The target is the EIIA component of the Escherichia coli N,N'-diacetylchitobiose-specific PTS system: MMDLDNIPDTQTEAEELEEVVMGLIINSGQARSLAYAALKQAKQGDFAAAKAMMDQSRMALNEAHLVQTKLIEGDAGEGKMKVSLVLVHAQDHLMTSMLARELITELIELHEKLKA

The starting binder is an antibody Fv: VH: EVQLVQSGAEVKKPGESLKISCKGSGYRFTAYYIGWVRQMPGKGLEWMGIINVKFSVPRYSPSFQGQVTISADKSITTAYLQWSSLKASDTAMYYCARVKLSQAKGADYWGQGTLVTVSS VL: DIVMTQTPLSSPVTLGQPASISCRSSQSVLLDGFGDRLSWLQQRPGQPPRLLIYKGSDRASGVPDRFSGSGAGTDFTLKISRVEAEDVGVYYCMQSIFQPFTFGGGTKVEIK

Modelled complex:
């Protein structure tokens, strides 16, 4: 039975949040790493490999973003979720990785045009 | 005691659908991920994908993307692996395992496995 | 995907003698500040895998001290100081730093 009053104790809830935070950090890092690897391939002229790596980068980032969205939806804008420095740090990783990927997409396109 | 109990062996024909289960007990189900691993006869281990059971957010290995669906029902502490159309090449042992990223243990507890045989 | 390369593929060992298994990853499995995401699994014949070692060197609960892990970053080793009959099986390394998680090809340990 889904019961909104079935809230685990503070320690258990903290363990669940810890997993979310760790997942955000790891997936964001993977997305960033793949995007930079894709740029390296594009600089060497291998745009097929660059595109494949950027697709994998997008999949890692989409997972992180979907989890973040569900976390926000669970709070429902009521401000009941405790904000911690580690959660803020994970959000920074997600946002900076999203920006890095967007910029690298443009850089890959530029390198492709320069080769044409 | 931490346990992952999988559904029983299945014998199927190509083209049939199948959904196998993995029920967790003895721990807080929503504090862990559940991963699925394939082992083809006489072969090694292959990671198929993982699910964040709290939010029902799956992530698939590229070679399994679009081939299977990973889902969970946290109200009964159960994760699922399903096929819409089985192939003979899906004949394998399938394991579920739990994962806690913060503990760095990888897959620390494993189910007993579900043997899936697909033959005409 | 991170490629995990195990050697040897087969390790026939005289009972009571040591065994050593190597695992190399194509990328570092170190999560800075959080340790190496490298595990060793044992799969005895007809059984599911069992966690032996995590973080490259930490023994899981109930694992005998004849099993030890070492290494860092990309190069890891599992050692069995004195192989016993119950140690027969296939050993896998596993990385859990980036998805998809990946396994080594396995090393079969057997008594010769």
């Amino acid at each position: 039975m889904m019961d909104l009053d079935n809230i685990p104790d503070t320690q258990t809830e903290a363990e669940e949040l810890e997993e979310v935070v760790m997942g955000l950090i790891i997936n964001s890092g993977q997305a960033r790493s793949l995007a930079y690897a894709a740029l390296k391939q594009a600089k060497q002229g291998d745009f097929a490999a660059a595109k494949a790596m950027m697709d994998q980068s997008r999949m890692a980032l989409n997972e992180a973003h979907l989890v973040q969205t569900k976390l926000i939806e669970g709070d429902a804008g009521e401000g009941k979720m405790k904000v911690s420095l580690v959660l803020v740090h994970a959000q920074d990783h997600l946002m900076t990785s999203m920006l890095a990927r967007e910029l690298i997409t443009e850089l890959i396109e530029l390198h492709e045009k320069l080769k044409a | 005691e931490v346990q992952l109990v999988q559904s029983g062996a299945e014998v199927k024909k190509p083209g049939e659908s199948l959904k196998i289960s993995c029920k967790g007990s003895g721990y807080r189900f929503t504090a862990y991920y559940i991963g699925w691993v394939r082992q083809m006869p006489g072969k090694g281990l292959e990671w198929m994908g993982i699910i964040n059971v709290k939010f029902s957010v799956p992530r698939y290995s590229p070679s399994f993307q679009g081939q299977v669906t990973i889902s969970a029902d946290k109200s009964i502490t159960t994760a699922y692996l399903q096929w819409s159309s089985l192939k003979a090449s899906d004949t394998a042992m399938y394991y579920c395992a739990r994962v806690k990223l913060s503990q760095a243990k990888g897959a620390d507890y494993w189910g007993q496995g579900t043997l899936v045989t697909v033959s005409s | 995907d991170i490629v995990m390369t195990q050697t040897p593929l087969s390790s026939p060992v005289t009972l009571g003698q040591p065994a050593s298994i190597s695992c190399r990853s194509s990328q570092s499995v170190l999560l800075d500040g959080f340790g190496d995401r490298l595990s060793w699994l044992q799969q005895r014949p007809g059984q599911p895998p069992r966690l032996l070692i995590y973080k490259g060197s930490d023994r899981a609960s109930g694992v005998p001290d004849r099993f030890s892990g070492s290494g860092a970053g990309t190069d890891f080793t599992l050692k069995i100081s004195r192989v016993e009959a119950e140690d027969v099986g296939v050993y896998y390394c596993m990385q859990s730093i980036f998805q998809p998680f990946t396994f080594g090809g396995g090393t079969k340990v057997e008594i010769k």

Binder residues carry H: (heavy) or L: (light), target residues have no prefix, and numbering is sequential along each chain. All structures here are predicted, and every binding outcome is computed from them rather than measured.

The site is largely helical. Acidic E16 and E63 form salt bridges, the first with H:R28 and H:K54, the second with H:R59, while E19 hydrogen-bonds to CDR-H3. Two hydrophobic patches complete the picture: M22 and I26 meet H:L101, and V20, V67 and L71 meet H:F55. Each variant is built on and compared with the parent sequence, the best design so far.

Per the model, binding after L:R37V moves downward. This CDR-L1 arginine only grazes M22, and valine makes no steady target contact. The binder shifts and H:R28 loses its salt bridge to E16, so the arginine may help set the binding orientation.

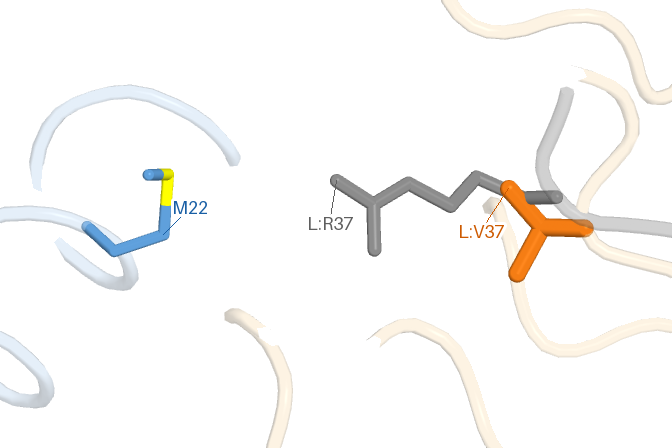
L:R37V beside M22, with the old side chain gray, the new one orange and target residues blue. Each close-up shows one of several predicted models, with close polar atoms joined by dashes; the text goes by what most predictions agree on, which may be fewer bonds.

H:L101Y with L:Q99N leaves predicted binding unchanged. Tyrosine keeps leucine's contacts with E19, M22 and I26 and adds G23, suggesting that the patch accepts either nonpolar surface. The shorter asparagine retains the backbone hydrogen bond to Q30 but loses the bond to E63.

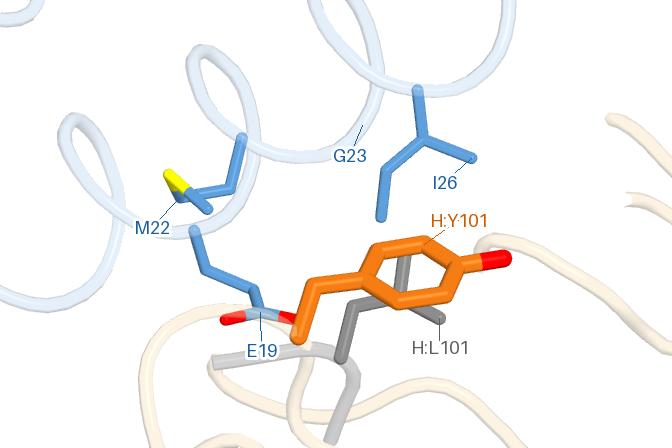
H:L101Y with E19, M22, G23 and I26.

Next comes H:K54H with L:Q99Y, a variant expected to bind about as strongly as the parent sequence. Histidine rests against E16 without lysine's salt bridge, and tyrosine trades the E63 hydrogen bond for contact with I26. The effects may be small or may cancel.

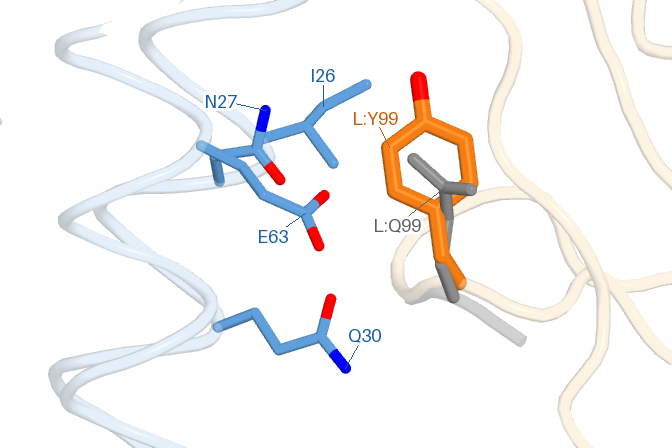
L:Q99Y with I26, N27, Q30 and E63.

For H:K54R, the computed effect on binding is neutral. Arginine keeps the positive charge and reproduces both the packing and the salt bridge with E16. New heavy-chain contacts with D5 and N6 bring no net benefit.

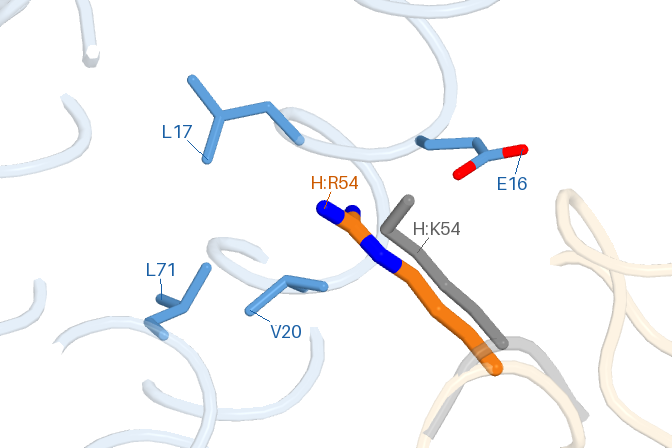
H:K54R with E16, L17, V20 and L71.

Relative to the parent sequence, L:F34Y makes the modelled interaction neither stronger nor weaker. The CDR-L1 ring stays on M22, reaches I25 and H89, and hydrogen-bonds to the latter. Meanwhile L:Q99 loses its bond to E63, which may offset these additions.

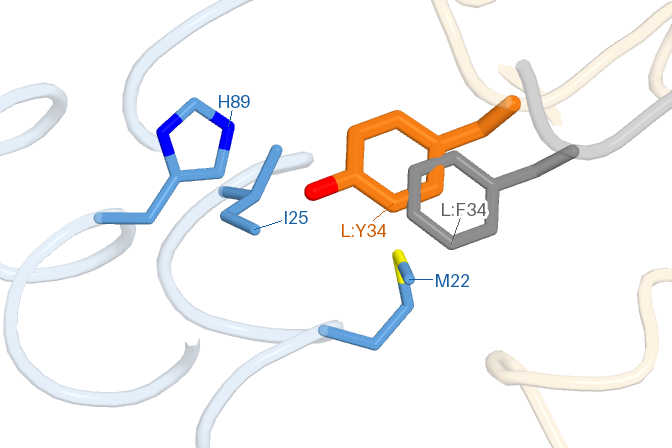
L:F34Y with M22, I25 and H89.

If the binder acquires L:R37F and L:Q99A, the complex is predicted to be less stable. Phenylalanine lies more fully against M22 than arginine does, but alanine cannot hydrogen-bond to E63, and L:L31 parts from I26. Either mutation, or both, could be responsible.

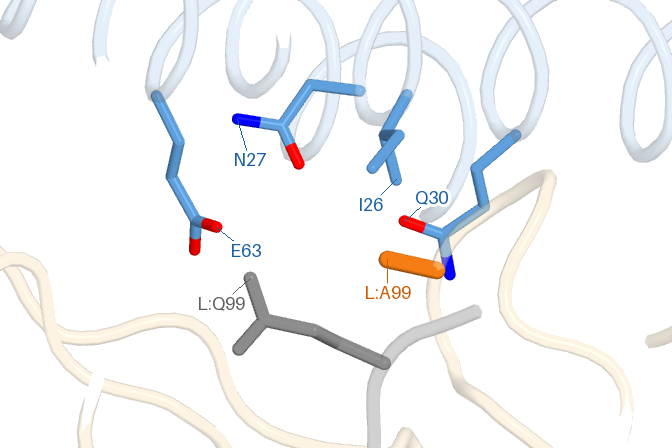
L:Q99A with I26, N27, Q30 and E63.

After H:T30N with H:K54Q, modelled binding moves neither up nor down. The old side chains give E16 a hydrogen bond and a salt bridge, whereas the two amides hardly reach it. These bonds seem dispensable, perhaps because water competes well for the carboxylate.

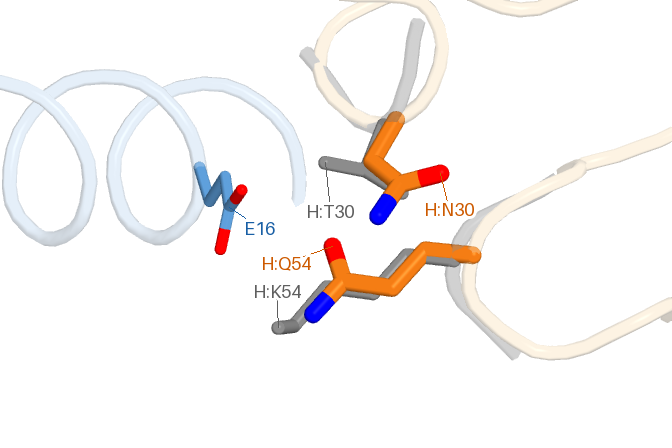
H:K54Q and H:T30N beside E16.

H:T30H with H:L101K weakens predicted binding. Histidine preserves the hydrogen bond to E16 and adds packing. Lysine keeps the backbone bond to E19 and lies against that residue, leaving M22 and I26, and the binder moves. Losing hydrophobic cover is a plausible cause, though neither mutation is tested alone.

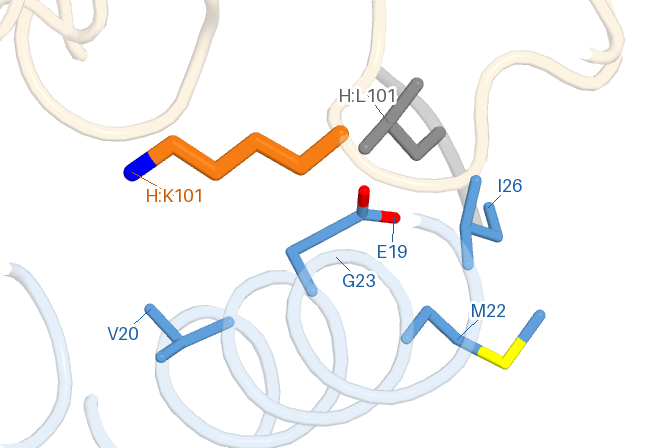
H:L101K with E19, V20, M22, G23 and I26.

The next variant, H:K100Y, is expected to bind more strongly than the parent sequence. Both side chains lie against E19, so that contact alone does not explain the gain. However, H:Y33 and H:S102 now pack against E19 too, and H:A31 against E16, suggesting that the surrounding loops settle more closely. Lysine makes no salt bridge here in the starting design, so its charge may be cheap to give up. H:K100Y is carried forward.

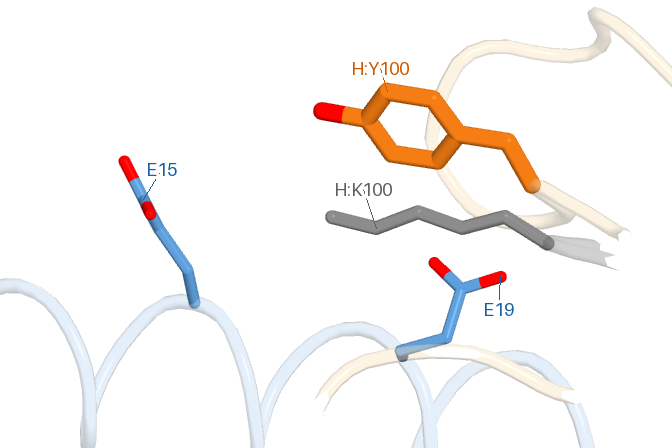
H:K100Y with E15 and E19.

For L:F34Y with L:Q99H, the computed effect is slightly favorable. In this background either ring contacts M22, I25 and H89. Histidine keeps the backbone bond to Q30 but drops glutamine's bond to N27, and H:R59 loses its bond to Q30. The contacts do not explain the improvement. Both mutations join the parent sequence.

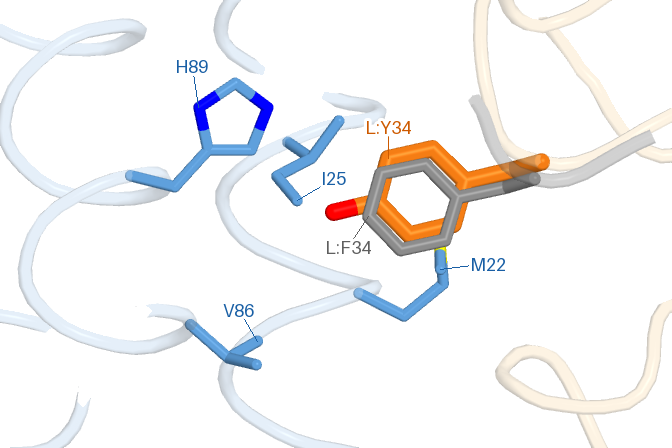
L:F34Y with M22, I25, V86 and H89.

Relative to this new parent sequence, H:Y100I with L:I97V makes the predicted interaction neither stronger nor weaker. Isoleucine only brushes E19, where tyrosine packs against it, and both light-chain side chains merely skim I26. An aromatic ring at H:100 therefore seems unnecessary. The pair is not kept.

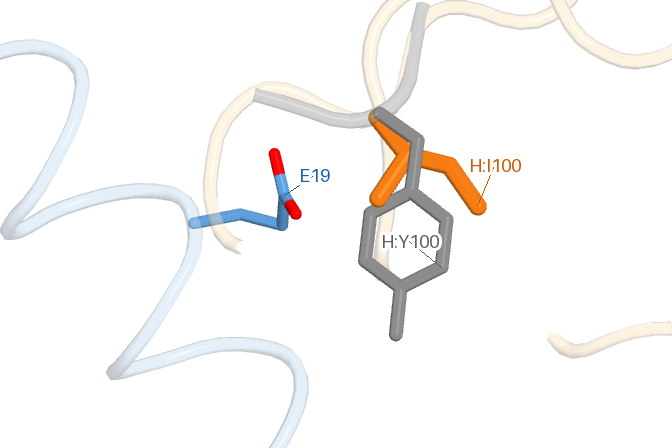
H:Y100I beside E19.

If the binder acquires L:R37F alone, the complex is expected to be about as stable as before. Arginine now lies against M22, whereas phenylalanine meets I26 and the binder repositions. New contacts with D5 and E13 may balance those lost between H:Y33 and E19 and between H:F55 and V20. The arginine stays.

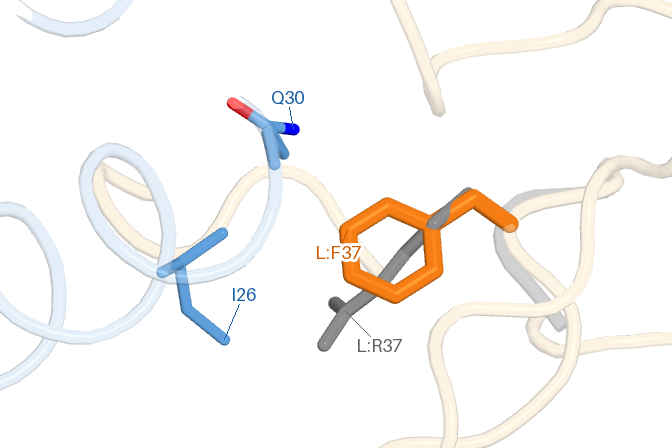
L:R37F with I26 and Q30, the old binder overlaid on the new pose.

Per the model, binding after H:K54Y moves downward. Tyrosine replaces the E16 salt bridge with packing against T12 and E16 and hydrogen bonds to T12 and the backbone of P8 and Q11. Since the histidine and glutamine variants tolerate losing that bridge, the bulky ring is a likelier cause: H:R59 loses contact with A60, and L:F98 with G29. Extra local bonds need not improve the whole interface.

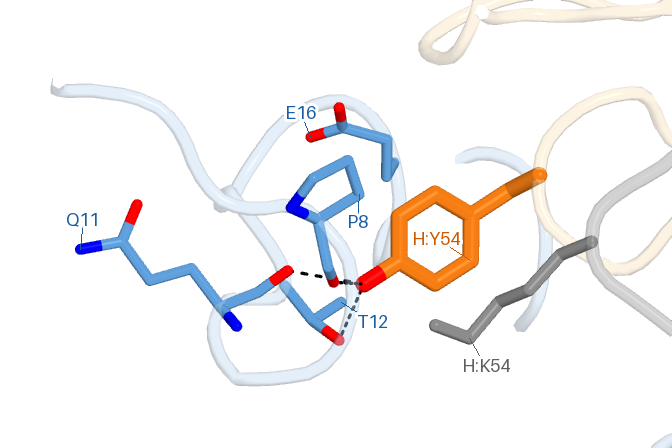
H:K54Y with P8, Q11, T12 and E16.

L:H99Y weakens predicted binding. Tyrosine retains the backbone bond to Q30 and adds contact with I26 and N27, while H:A31 leaves E16. These changes offer no clear explanation. The same tyrosine appears earlier in a neutral pair, but there it replaces glutamine in a different background.

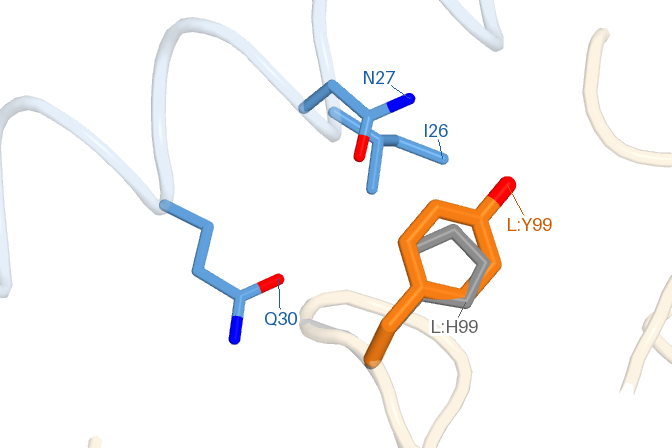
L:H99Y with I26, N27 and Q30.

Next is H:N52L with L:R37F, a variant expected to bind more weakly than the parent sequence. Asparagine skims V20 and V67, and leucine does no more at E63 and V67. Phenylalanine again takes L:37 from M22 to I26, the binder shifts, and H:F55 loses V20 and L71. The shift may keep CDR-H2 from seating on its patch.

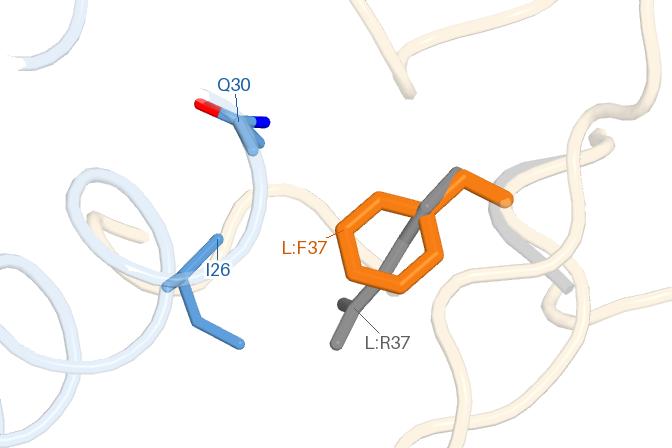
L:R37F with I26 and Q30, the old binder superimposed on the new pose.

For H:N52L with H:Y100I, the computed effect is slightly favorable. Leucine now packs against V20 and V67, putting a nonpolar side chain where an amide scarcely reaches, while isoleucine again only brushes E19. Better filling of the patch is a reasonable inference, although neither mutation is isolated. Both are carried forward.

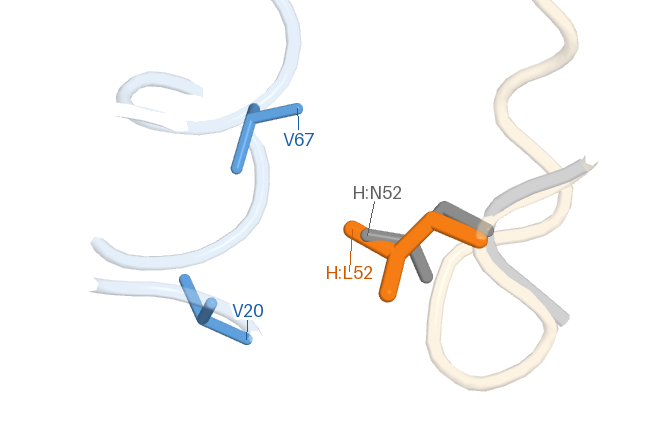
H:N52L with V20 and V67.

The best design thus differs from the start by H:N52L, H:K100I, L:F34Y and L:Q99H: VH: EVQLVQSGAEVKKPGESLKISCKGSGYRFTAYYIGWVRQMPGKGLEWMGIILVKFSVPRYSPSFQGQVTISADKSITTAYLQWSSLKASDTAMYYCARVILSQAKGADYWGQGTLVTVSS VL: DIVMTQTPLSSPVTLGQPASISCRSSQSVLLDGYGDRLSWLQQRPGQPPRLLIYKGSDRASGVPDRFSGSGAGTDFTLKISRVEAEDVGVYYCMQSIFHPFTFGGGTKVEIK

Its predicted binding is far better than that of the starting binder, with moderate confidence in the modelled interface.

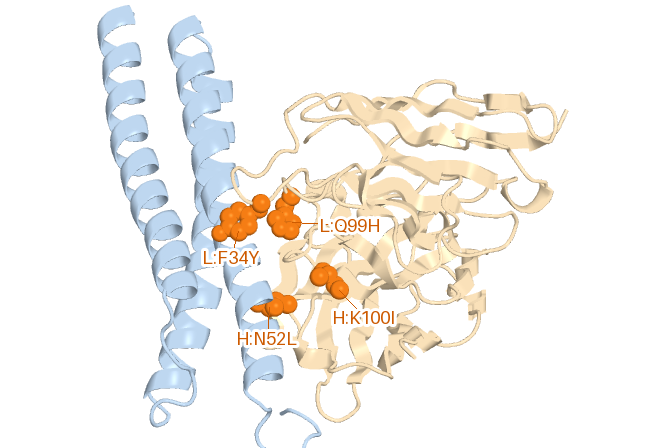
The whole final complex, target pale blue and binder pale orange, with side chains that differ from the start as orange spheres.

The predictions favor nonpolar cover on both hydrophobic patches. H:L52, H:F55 and H:V57 share the surface around V20 and V67, while H:L101, L:L31 and L:Y34 cover M22, I25 and I26 between them. Leucine or tyrosine appears to suit H:101, and phenylalanine or tyrosine L:34. The persistent polar anchors are the H:L101 backbone and H:S102 at E19, the H:R59 salt bridge to E63, and the L:99 backbone at Q30, with histidine at L:99 in the best design.

Although the site is acidic, the predictions do not simply reward positive charge. They favor uncharged tyrosine or isoleucine at H:100, and accept lysine or arginine at H:54, as well as histidine or glutamine in paired variants. They argue against tyrosine at H:54 or in place of L:H99, and probably against lysine at H:101. They also favor keeping L:R37, since its replacements never improve modelled binding and usually shift the binder.